Side-chain replacements in a minibinder against A-type ATP synthase subunit E

The target is A-type ATP synthase subunit E, with the sequence: MTAEKIIQQIKKDSEKEKNQILDEAKKQASVIIKEAKKQAEKESEKILSDGKKQSENIDKIMISRANQEAKKEMMNAREKIIEECFIKAHHYLSTLNETKYRTMMTKLIKNGVKKLGKKCTILTSRDIDKEIAGNMGLKISGTVETSGGVILKSADGKITLDHTFDGILKRKKNEIRIKVGMLLFSE

The starting minibinder is: MKKKKKIKKLLKALIKVLATWIIEWLEFLMGGGDGKKGGKKLEKKFAELRKLWREFKKARSKA

All structures and outcomes described here are computational predictions, and none has been tested experimentally.

The first design replaces L with Y at binder position 26 and E with Q at position 27, and is predicted to weaken binding. In the starting binder's first helix, L26 rests against target L169 and E27 donates or accepts a hydrogen bond with target Y92. The altered binder cannot be placed reliably, so its contacts are unknown and neither replacement can be blamed alone.

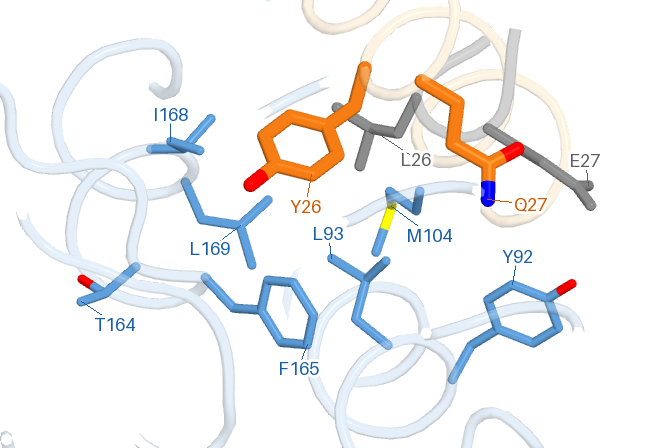
L to Y at position 26 and E to Q at position 27, with old side chains gray, new ones orange and target residues, including Y92 and L169, blue. Here and below, any dashes link polar atoms that lie close in one sampled model; the text follows the consensus of the predictions, so the two can differ.

Changing M to A at position 30 and L to N at position 49 ranks lower than the start. Binder M30 contacts target L93, M104 and I168, while L49, in the second helix, meets target L184. Both replacements remove hydrophobic surface, a plausible cause, although the new complex is too uncertain to inspect.

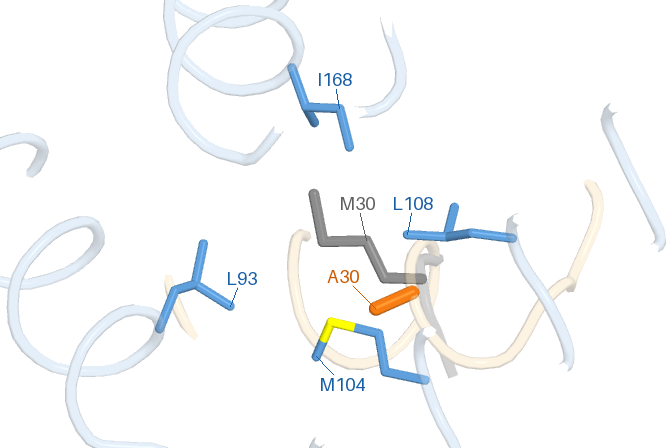
M to A at position 30, with target L93, M104, L108 and I168.

The combination of E to D at position 24 and F to Q at position 46 is predicted to strengthen binding. Neither side chain at position 24 makes a lasting target contact. In the second helix, Q46 keeps the contact of F46 with target L183 but not with K179, and elsewhere binder M30 leaves target I168. These losses do not explain the gain. Both replacements are carried forward.

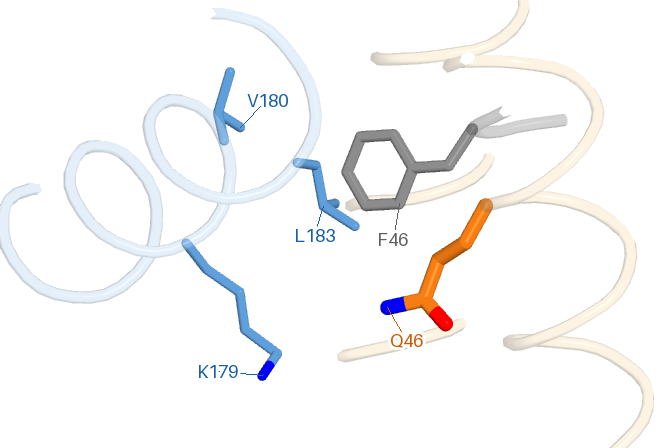
F to Q at position 46, with target K179, V180 and L183.

Changing R to A at position 60 is predicted to be neutral and is not adopted. In the best design so far, R60, near the end of the second helix, only grazes target E73, M74 and A77. A60 has no stable contact, which suggests that the arginine contributes little.

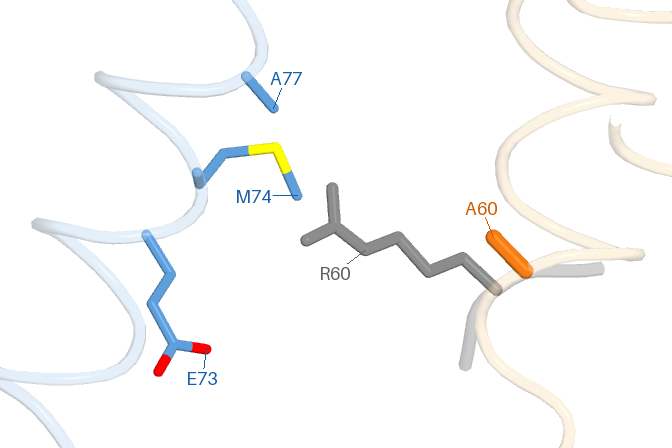
R to A at position 60, with target E73, M74 and A77.

The replacement of L to H at position 18 is expected to reduce affinity greatly. From the first helix, L18 lies against target C85 and V180. No dependable binding mode emerges with histidine, whose polar ring probably suits this hydrophobic patch poorly.

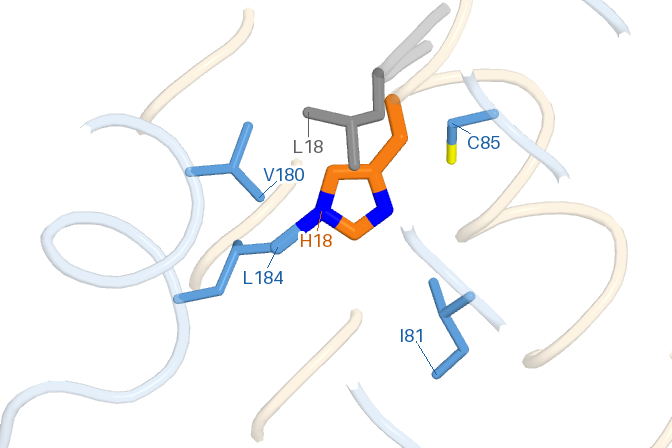
L to H at position 18, with target I81, C85, V180 and L184.

A design with A to S at position 19 and R to L at position 50 ranks lower. Binder A19 touches target K88 and A89, whereas S19 touches C85 and K88. Position 50 meets target L183 with either side chain. Binder I15 loses target C85, and binder M30 regains target I168. A hydroxyl may fit poorly at position 19, but its effect cannot be separated from that of L50.

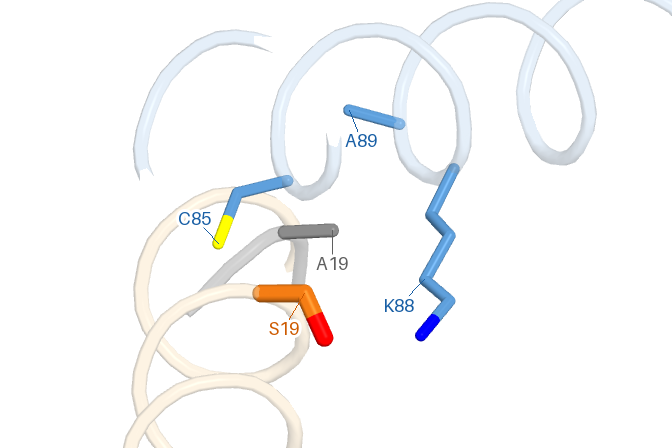
A to S at position 19, with target C85, K88 and A89.

Changing R to H at position 60 is predicted to be beneficial and is kept. Where arginine only skims the surface, H60 settles against target M74. Since alanine makes no difference here, the gain probably comes from the ring meeting the methionine rather than from removal of the charge.

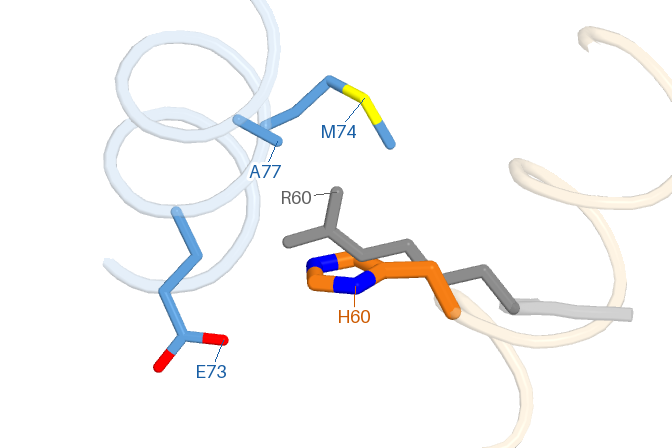
R to H at position 60, with target E73, M74 and A77.

The replacement of K to Q at position 16 is expected to enhance affinity and joins the best design so far. This first-helix position is peripheral: K16 brushes target Y92, and Q16 brushes target K88. Binder W21 also loses its contact with target L183. Removing a positive charge near target K88 may help, but the contacts alone give no clear reason.

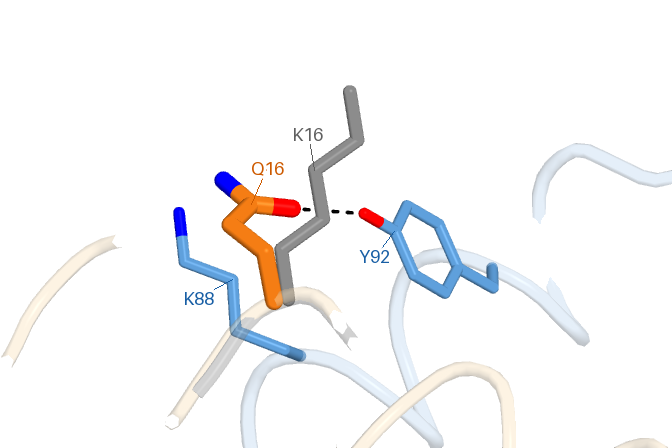
K to Q at position 16, with target K88 and Y92.

With L to A at position 14, the design ranks far lower. L14, in the first helix, leans on target I81, and the alanine variant has no reliable placement. A methyl group is probably too short to fill this hydrophobic space, and the leucine may also support the binder's own fold.

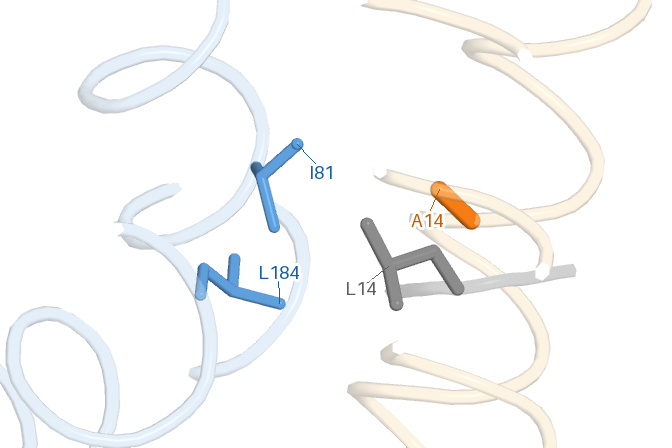
L to A at position 14, with target I81 and L184.

Together, L to V at position 18 and M to I at position 30 are predicted to weaken binding. V18 still meets target C85 and V180, I30 still meets target K107 and L108, and binder W21 gains target V180 and L183. The contacts therefore leave the decline unexplained. Both new residues are beta-branched, which could alter the fit or make the first helix less stable.

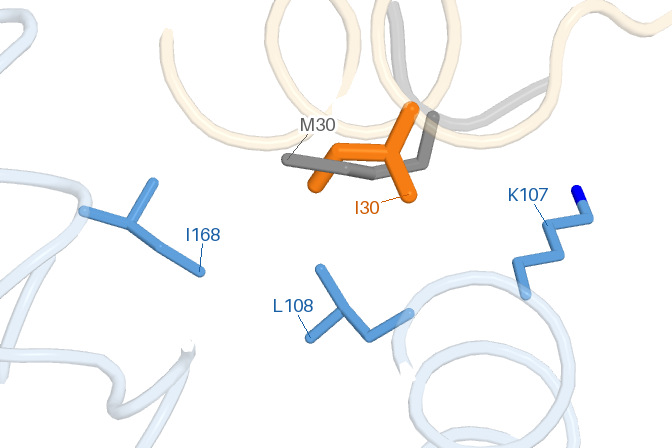
M to I at position 30, with target K107, L108 and I168.

Pairing L to M at position 18 with E to Q at position 27 is predicted to be strongly deleterious. M18 keeps target C85 and V180 and adds L184, while Q27 stays against target M104. Binder Q16 gains target Y92 and binder W21 gains target L183, but binder L14 and I15 both lose target I81, and binder A19 loses target C85. The longer methionine may displace this stretch of helix, although Q27 could contribute.

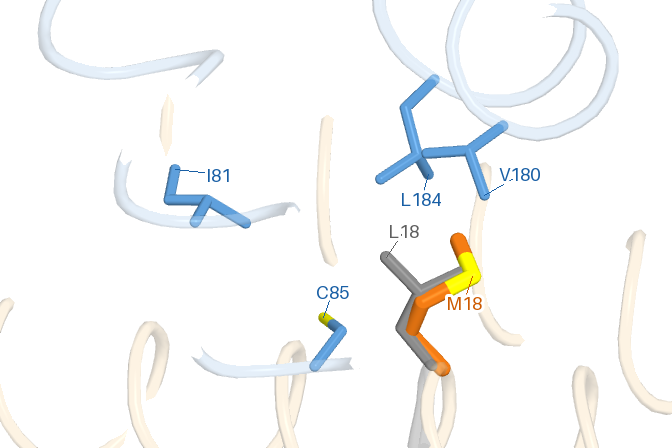
L to M at position 18, with target I81, C85, V180 and L184.

Changing G to P at position 33 ranks far lower. Neither residue makes a persistent target contact from this loop, yet binder A19 and I22 both lose target A89, while binder W21 gains target L183. Proline restricts the backbone much more than glycine does, so it may distort the connection between the helices and shift their fit.

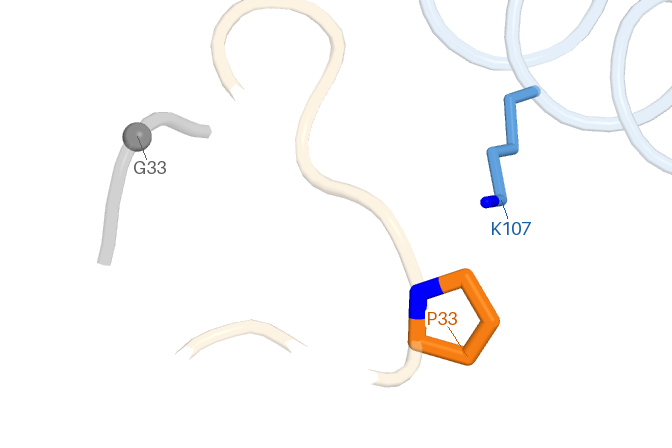
G to P at position 33, with target K107 and the old binder superimposed on the new pose.

The replacement of L to Q at position 26 is expected to reduce affinity sharply. Binder L26 sits against target I168 and K172, and the glutamine variant yields no trustworthy complex. An amide is probably a poor partner for isoleucine and the aliphatic part of lysine. The earlier design containing Y26 is also consistent with a preference for leucine.

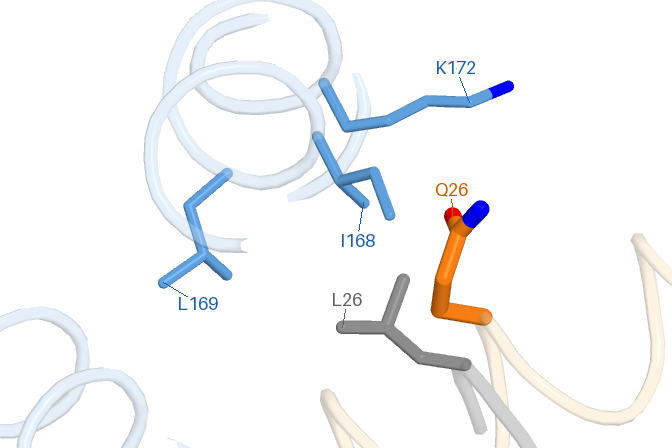
L to Q at position 26, with target I168, L169 and K172.

A design with I to L at position 15 and F to D at position 56 is predicted to weaken binding greatly. L15 retains target I81, E84, C85 and K88, but D56, in the second helix, loses the contacts of F56 with target M74 and A77. Binder L14, A19 and I22 lose target I81, C85 and A89, respectively. Binder W21 gains target L183 and binder E27 forms a salt bridge with target K107, without offsetting the decline. Exchanging an aromatic ring for a charge is a plausible cause, though it is not tested alone.

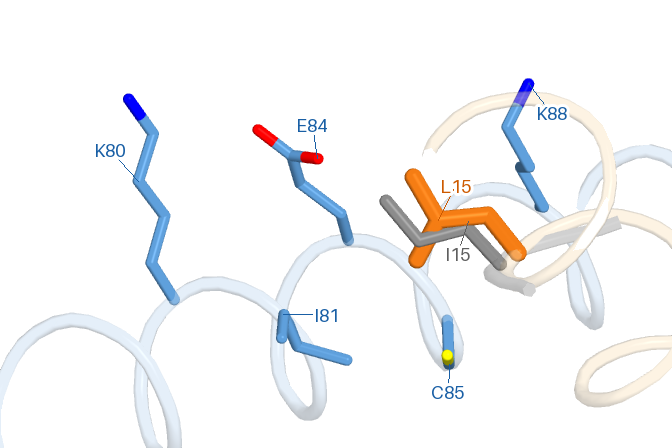
I to L at position 15, with target K80, I81, E84, C85 and K88.

Combining A to G at position 19 with I to V at position 23 ranks higher, and both replacements are kept. G19 only lightly touches target C85, K88, A89 and Y92, where alanine rests against the first three. V23 retains target A89 and L93 but gives up Y92. Binder I15 loses target C85, while binder E27 gains packing and a salt bridge with target K107. Smaller side chains on successive turns may let the first helix seat better, but neither can be credited alone.

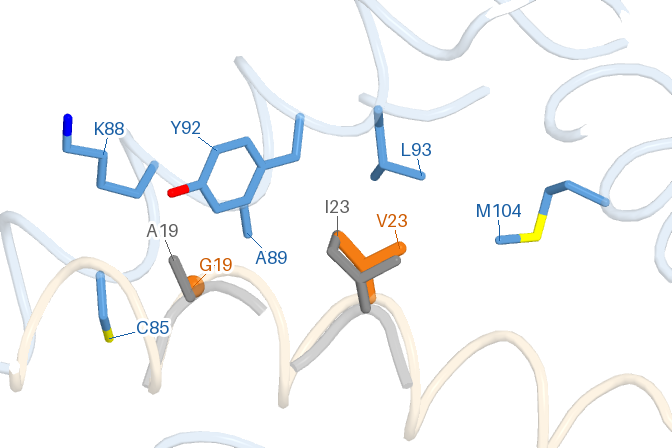
A to G at position 19 and I to V at position 23, with target C85, K88, A89, Y92 and L93.

Changing E to R at position 27 is predicted to be neutral and is not retained. Binder E27 contacts target M104 and pairs with target K107, whereas R27 lies against the like-charged target K100. Binder K41 also approaches target K100, and binder M30 gains target M104. The new packing may offset the poorer electrostatics, or the salt bridge may matter little.

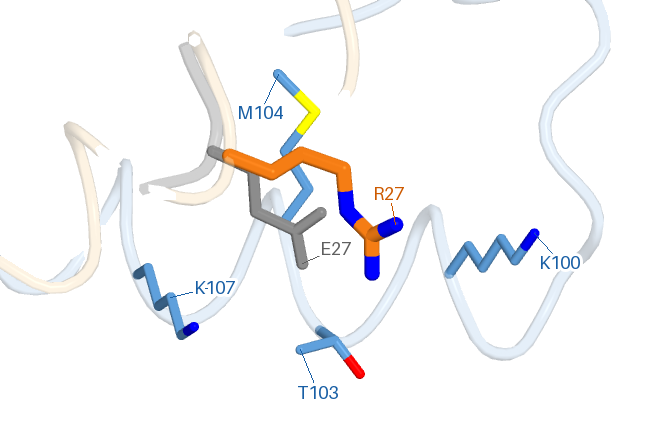
E to R at position 27, with target K100, T103, M104 and K107.

The best design overall carries Q16, G19, V23, D24, Q46 and H60. It ranks far higher than the start, and its interface is predicted with confidence. Its sequence is: MKKKKKIKKLLKALIQVLGTWIVDWLEFLMGGGDGKKGGKKLEKKQAELRKLWREFKKAHSKA

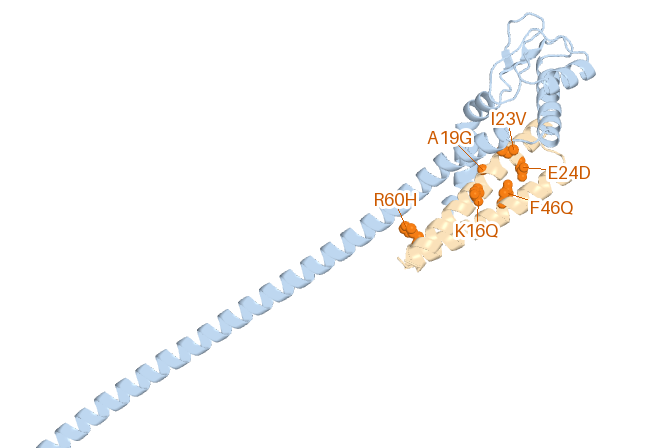
The final complex, with the target pale blue, the binder pale orange and side chains that differ from the start as orange spheres.

The predictions favor a binder whose first helix presents a largely hydrophobic face: L11, L14 and I15 around target I81, L18 against target C85 and V180, and L26 against target I168 and K172. Single replacements support leucine at positions 14, 18 and 26 most clearly. Binder W21, I22 and W25 cover the region around target I176 and K179, while binder W53 contacts target M74, I81, L184 and F185 and hydrogen-bonds to the L184 backbone, although these positions are never varied. Paired replacements give less direct support for small residues at 19 and 23, methionine at 30, phenylalanine at 56, and D24 with Q46. At the margins, the predictions prefer glutamine at 16 and histidine at 60, and tolerate either charge at 27. They argue against polar residues at 18 or 26, shortening L14 to alanine, and proline at loop position 33.